Swaps in a minibinder against an Alteromonas Rha family regulator

The target was an Rha family transcriptional regulator from Alteromonas, possibly a single domain of it.

Target sequence: MKTKKCSIELKNLHKLDDAMREFSRSARLDLEAPRIGTTANVLRNKLNPDQEFHKLSLLETVNLSANTGDMSLFHAALSMLGYDCHKVNDGPSAEQLISQVLHSASASGKVTALFDQANEDQHIDEDERNSLIKATEEAIQKLQSLRSSLFKKELA

Starting binder sequence: MLSEEEYKKEVKKRKKELKKKAKEEGIEDLVGMADDASISYENPDLSDDEKEFVLDFYEKQLEEAAKKYPELKLFLEFVRYLKYELKKRR

Predicted starting complex, target first:
Amino acid sequence: MKTKKCSIELKNLHKLDDAMREFSRSARLDLEAPRIGTTANVLRNKLNPDQEFHKLSLLETVNLSANTGDMSLFHAALSMLGYDCHKVNDGPSAEQLISQVLHSASASGKVTALFDQANEDQHIDEDERNSLIKATEEAIQKLQSLRSSLFKKELA
Amino acid sequence: MLSEEEYKKEVKKRKKELKKKAKEEGIEDLVGMADDASISYENPDLSDDEKEFVLDFYEKQLEEAAKKYPELKLFLEFVRYLKYELKKRR
């Protein structure tokens, strides 16, 4: 076994099994199995983590995720590796990096401004908390879009 | 033509008759497809378009399989019956 510098310590060891069980309970397997070319019974066995001889392939997992819009299997698998995944913007690279940086800074500044207003009396009520959460999510989305543009290596 | 209940009885009988051969030939999934189709047809969580897609899938699988295994023709007939019944209510 080659474990020198590339080993990743697994975390949350139960998460994929739990996600497979939940996917099997919540998805419409009698529809989703034919969409990937198999039967509901075969797919149910592949989603049963206690089955040793039926395994869900990576391609089957991609197709199930695409067909259902449910990313829970991939989120669980990546969580075991200490990773997360986020939807990327797949639009053209026409938006310049400078504009993305400025939009990220503006979104982050909105979080600061809303926090300053909400914290004036040392108490953040529920409406203020919800506004801060929404603004924070927008800032994260802008930064993730910028990071995705940097990873593409196709800079306008 | 057979009624839905008559088809279900004949399919169940044919599955029992084929149990040994299905294991020997590795075609247990094919022998189960009539039931799979019936479950989908009866599933209220599927739209009629989704049911049509699923029944088309099983019809195609059984059409190909019946070329080699004529004893599967009953299952194909049942899936075609379910498709016909689905089209009548649309």

All structures and binding effects described here were predicted by computation, not measured.

Variant 1 was S40->A + F57->W. Binder S40, in helix 2, had grazed target D30, and binder F57, in helix 3, had rested on target P34, G37 and T38. The variant was classified as affinity-enhancing in the prediction and became the working design. Binder A40 now sat against target D30, while W57 kept the phenylalanine's contacts and also reached target T39. The larger ring probably covered more of the target loop, and alanine suits a helix, though neither swap could be credited alone.

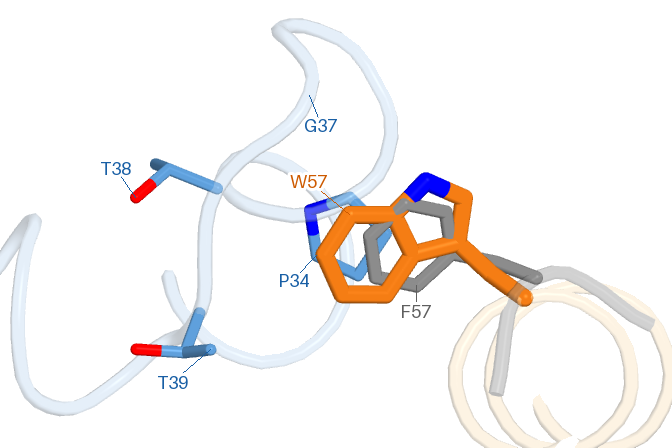
F57->W beside target P34, G37, T38 and T39, with the old side chain gray, the new one orange and target residues blue. These views use one predicted model apiece and draw its polar contacts as dashes; the text goes by what most predictions agree on, which may be fewer bonds.

Variant 2 was D36->P + Y58->H. Binder D36, in helix 2, had brushed target T39, A40 and N41. Binder Y58, in helix 3, had leaned on target T39 and hydrogen-bonded to the backbone of target A40. With these swaps, the modelled complex seemed far more loosely bound, and no reliable pose emerged. Proline may have distorted helix 2, and histidine was probably too short to replace the tyrosine's hydrogen bond.

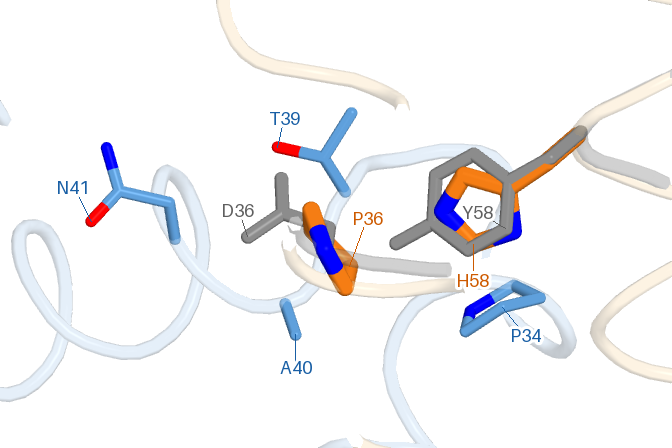
D36->P + Y58->H overlaid on the earlier design's pose, with target P34, T39, A40 and N41.

Variant 3 was K16->E + I39->N. Binder K16, in helix 1, had made no lasting target contact, and I39, in helix 2, had only grazed target D30. Predicted binding after the swaps was stronger, and both joined the working design. E16 still lacked a steady contact and N39 still only grazed target D30, but binder Y58 gained contact with target P34. The swapped residues' own contacts did not explain the improvement, which may have been indirect.

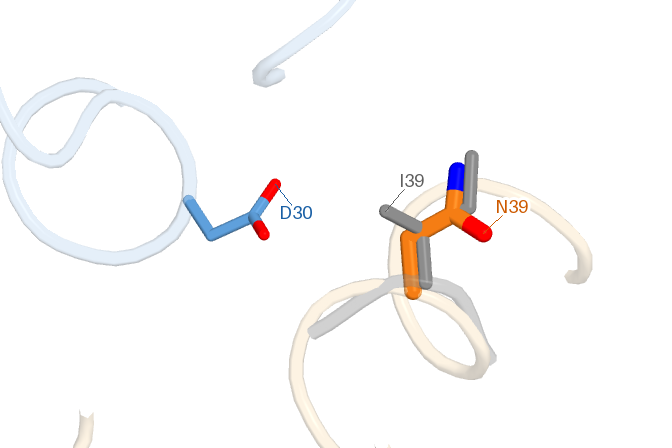
I39->N beside target D30.

Variant 4 was N39->Y + Y58->H. Binder N39 had skimmed target D30, while Y58 had lain against target P34 and T39 and bonded to the target A40 backbone. The prediction classed the pair as affinity-reducing. Y39 made fuller contact with target D30, but H58 kept only a light touch on target P34. Losing the tyrosine's packing and hydrogen bond probably outweighed any gain at position 39.

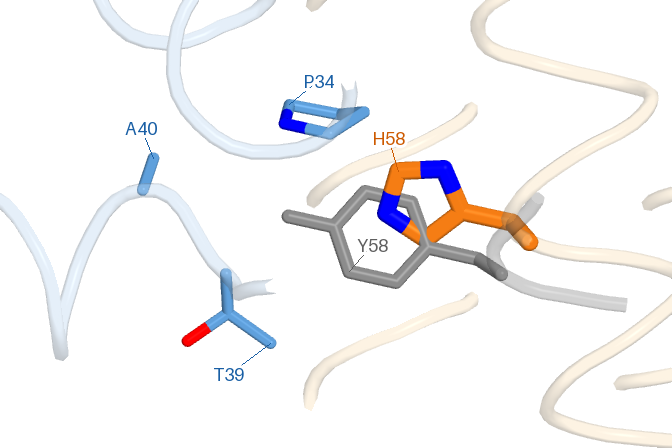
Y58->H beside target P34, T39 and A40.

Variant 5 was W57->Y + Y58->S. These helix 3 neighbours had together covered target P34 and the stretch from G37 to A40. With both replaced, the complex seemed much more loosely bound in the model. The binder could not be placed with confidence, plausibly because a smaller ring and a short serine left much of that surface uncovered.

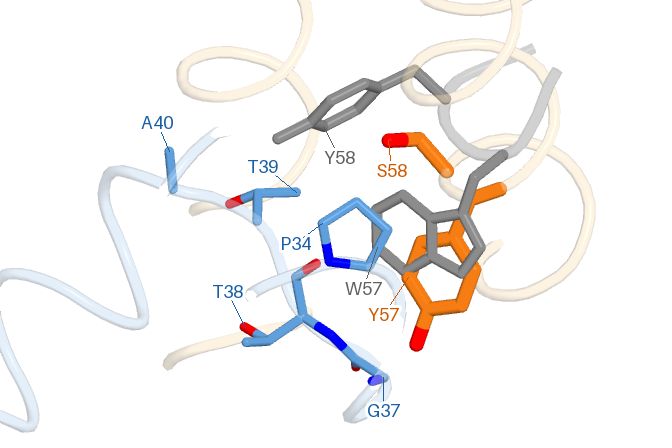
W57->Y + Y58->S beside target P34, G37, T38, T39 and A40.

Variant 6 was M33->L + F53->L. Binder M33, in helix 2, had rested on target T39, and F53, in helix 3, on target L31, P34 and R35. Computed binding after the swaps was far weaker. L33 only brushed target T39, and L53 held no steady contact. Binder L46 shifted from target R28 to D30, and binder Y58 lost target P34. Leucine was hydrophobic too, but apparently lacked the reach of either original side chain.

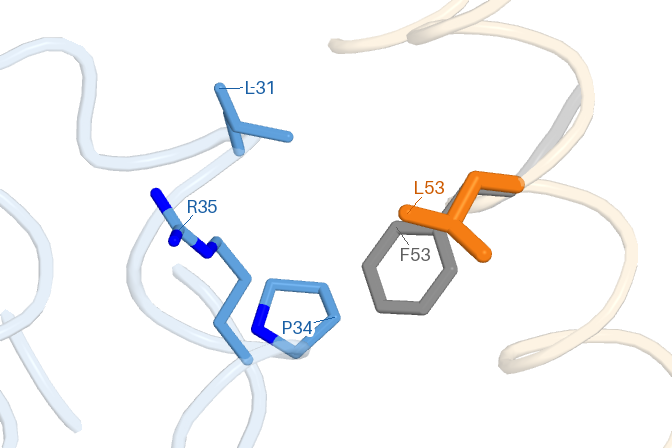
F53->L beside target L31, P34 and R35.

Variant 7 was D45->E + V54->A. Binder D45, in the loop between helices 2 and 3, had made a backbone hydrogen bond to target R28. Binder V54, in helix 3, had nestled against target L31 and P34. The predicted classification was strongly affinity-reducing, with no dependable pose. A backbone bond need not depend on the side chain, so lost hydrophobic bulk at position 54 seemed the likelier cause, though it was not tested alone.

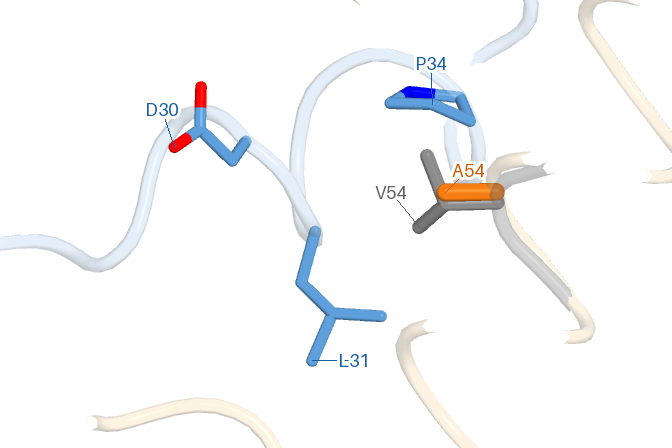
V54->A overlaid on the earlier design's pose, with target D30, L31 and P34.

Variant 8 was D36->T + Y58->N. In the working design, binder D36 had hydrogen-bonded to the backbone of target N41, next to where Y58 held target P34, T39 and A40. With these swaps, the predicted complex seemed far looser, and its arrangement was uncertain. Threonine and asparagine can both form hydrogen bonds, but may have lacked the geometry to meet the target backbone.

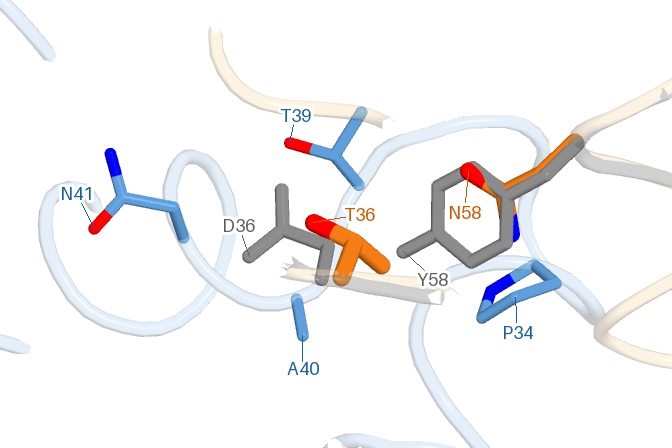
D36->T + Y58->N overlaid on the earlier design's pose, with target P34, T39, A40 and N41.

Variant 9 was A40->N + W57->N. Binder A40 had sat against target D30, and W57 had spanned target P34, G37, T38 and T39. Binding after the swaps was predicted to be much weaker, and no clear binding mode remained. Asparagine may have crowded position 40 while offering too little surface at position 57.

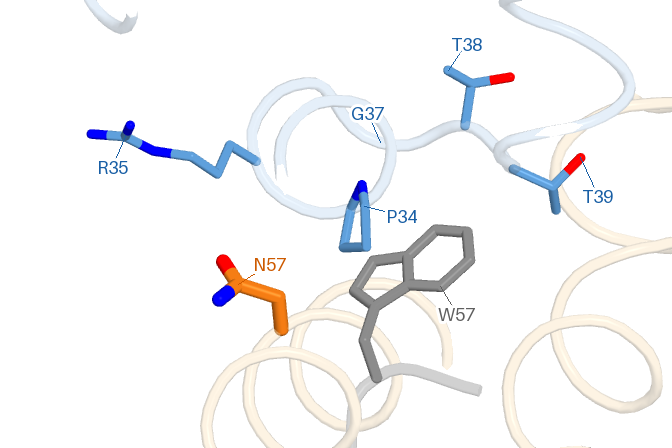
W57->N beside target P34, R35, G37, T38 and T39.

Variant 10 was M33->L + E50->L. Binder M33 had touched target T39, and E50, in helix 3, had formed a salt bridge with target R28 while resting on target L31. The computation classed this pair as sharply affinity-reducing and gave no trustworthy pose. Leucine could not pair with the arginine's charge, a likely cost, but M33->L had also featured in variant 6 and may have contributed.

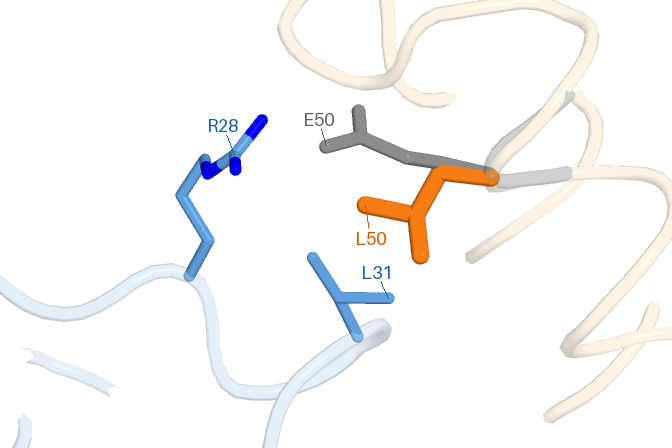
E50->L overlaid on the earlier design's pose, with target R28 and L31.

Variant 11 was N43->L + F53->L. Binder N43, in the loop, had hydrogen-bonded to target D30, and F53 had covered target L31, P34 and R35. With the two leucines, the modelled complex seemed much less tightly bound. L43 lay against target D30 without the hydrogen bond, and L53 merely grazed target R35. Binder D29, A40 and L46 lost their contacts with target V42, D30 and R28, respectively. Such scattered losses suggested that the binder had shifted once the polar link and the ring were gone.

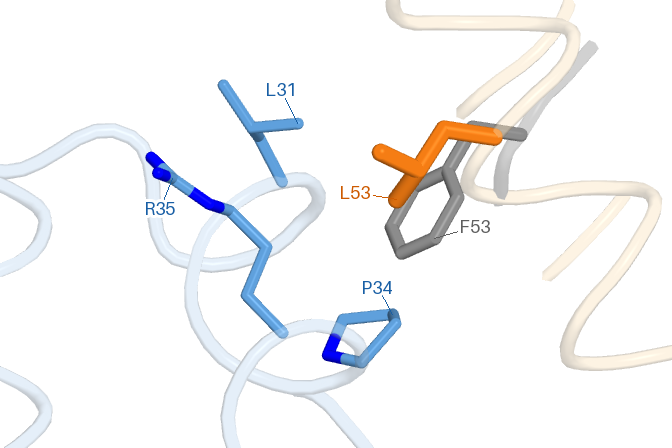
F53->L with target L31, P34 and R35.

Variant 12 was D45->Q + Y58->E. Binder D45 had supplied the backbone bond to target R28, and Y58 had engaged target P34, T39 and A40. Expected binding after the swaps was far weaker, and the binder had no convincing placement. A charged glutamate was probably a poor substitute for a ring lying against proline and threonine. The part played by Q45 was unresolved.

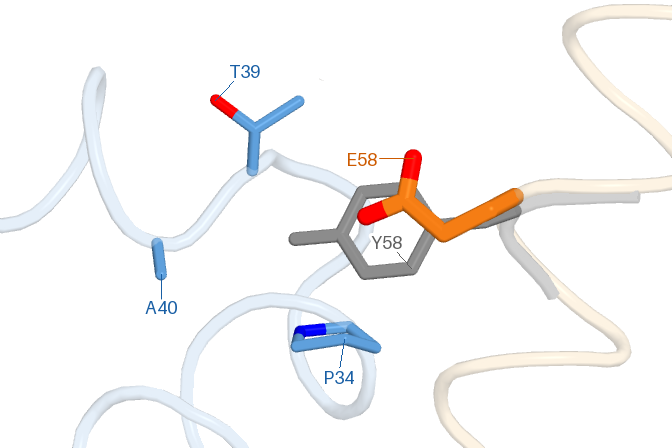
Y58->E overlaid on the earlier design's pose, with target P34, T39 and A40.

Variant 13 was L46->H + Y58->N. Binder L46, in the loop, had leaned on target R28 and L31, and Y58 had met target P34, T39 and A40. The pair was predicted to be strongly affinity-reducing, leaving no reliable contacts to inspect. The more polar histidine may have suited target L31 poorly, although Y58->N, shared with variant 8, could also have accounted for the loss.

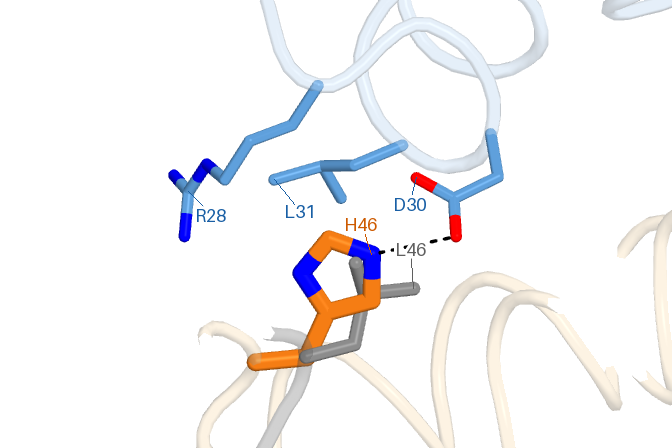
L46->H beside target R28, D30 and L31.

Variant 14 was D36->V + N43->S. Binder D36 had bonded to the target N41 backbone, and binder N43 to target D30. With these swaps, the computed complex seemed far more loosely bound and had no well-defined pose. Valine's side chain cannot hydrogen-bond and serine is shorter than asparagine, so both polar links may have been lost.

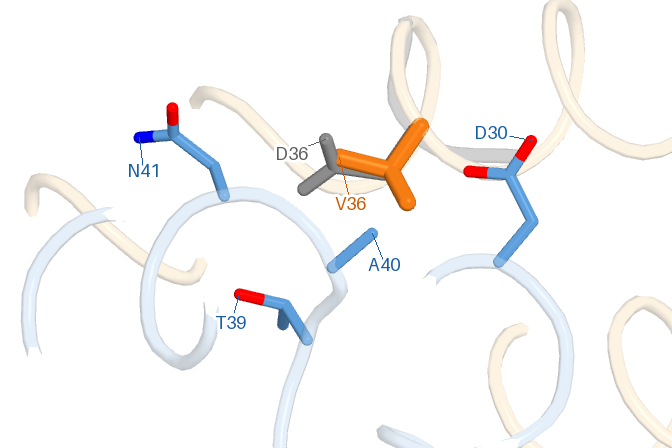
D36->V overlaid on the earlier design's pose, with target D30, T39, A40 and N41.

Variant 15 was M33->H + E50->D. Binder M33 had rested on target T39, and E50 had paired with target R28 and touched target L31. Modelled binding after the swaps was much weaker. D50 kept both the salt bridge and the packing, but H33 only skimmed target T39, and binder Y58 lost target P34 and its bond to target A40. A poorer fit around target T39 seemed a likely reason, though the shorter aspartate might also have pulled the binder out of position.

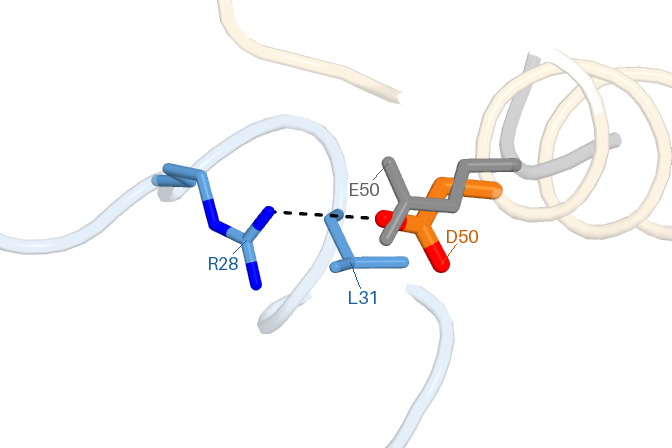
E50->D beside target R28 and L31.

Variant 16 was D29->N + Y58->D. Binder D29, in helix 2, had lain against target V42, and Y58 had held target P34, T39 and A40. The prediction classed the variant as heavily affinity-reducing and could not settle on a pose. D29->N removed a charge but roughly preserved shape, so trading the tyrosine for a short acid was the more probable cause.

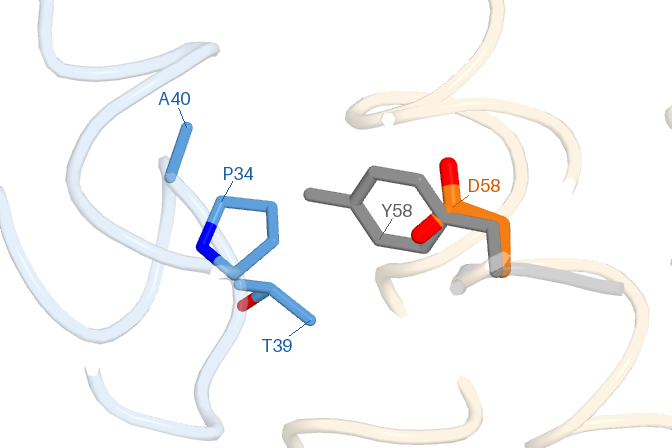
Y58->D beside target P34, T39 and A40.

Variant 17 was W57->T + Y58->S. The binder's two rings had lain over target P34 and G37 through A40. With small polar residues in their place, the predicted complex seemed far looser, and no credible pose was found. As in variant 5, the loss of broad aromatic surface was the likely reason.

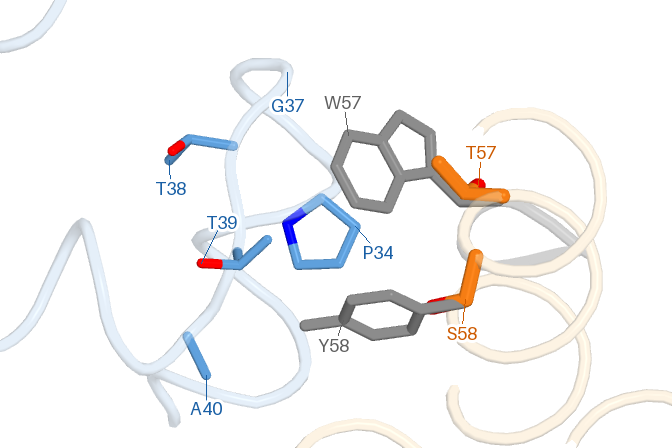
W57->T + Y58->S overlaid on the earlier design's pose, with target P34, G37, T38, T39 and A40.

The best design overall was variant 3, carrying K16->E + I39->N + S40->A + F57->W. It was predicted to bind far better than the starting design, and its interface was modelled with confidence.

Final binder sequence: MLSEEEYKKEVKKRKEELKKKAKEEGIEDLVGMADDASNAYENPDLSDDEKEFVLDWYEKQLEEAAKKYPELKLFLEFVRYLKYELKKRR

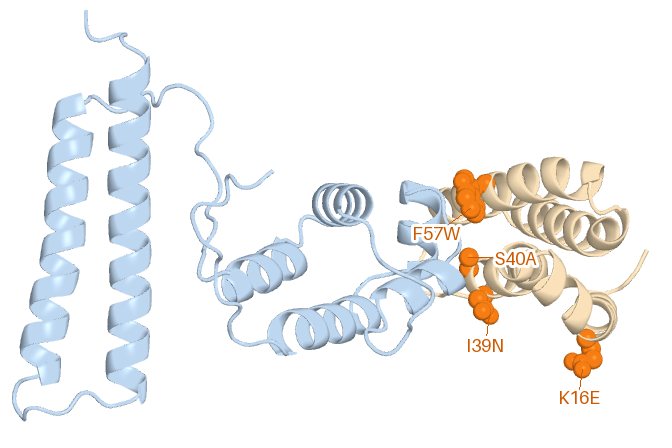
The whole final complex, with the target pale blue, the binder pale orange and the side chains that differ from the start as orange spheres.

The predictions favored a binder with a broad hydrophobic face on helix 3: F53 and V54 over target L31 and P34, tryptophan at 57 across target P34 and the G37 to T39 loop, and tyrosine at 58 against target P34 and T39, with a hydrogen bond to the target A40 backbone. Around that face they favored a long, flexible M33 on target T39, a small A40 against target D30, a hydrophobic L46 on target R28 and L31, and D29 beside target V42. The favored polar links ran from binder D36 to the target N41 backbone, from binder N43 to target D30, and from binder D45 and the acidic E50 to target R28.

Because every variant paired two swaps, the preferences at single positions remained inferences. Within that limit, the predictions argued against shrinking the side chains at binder positions 53, 54, 57 and 58, replacing M33 with leucine or histidine, putting proline in helix 2, or trading the polar side chains at 36, 43 and 50 for hydrophobic ones.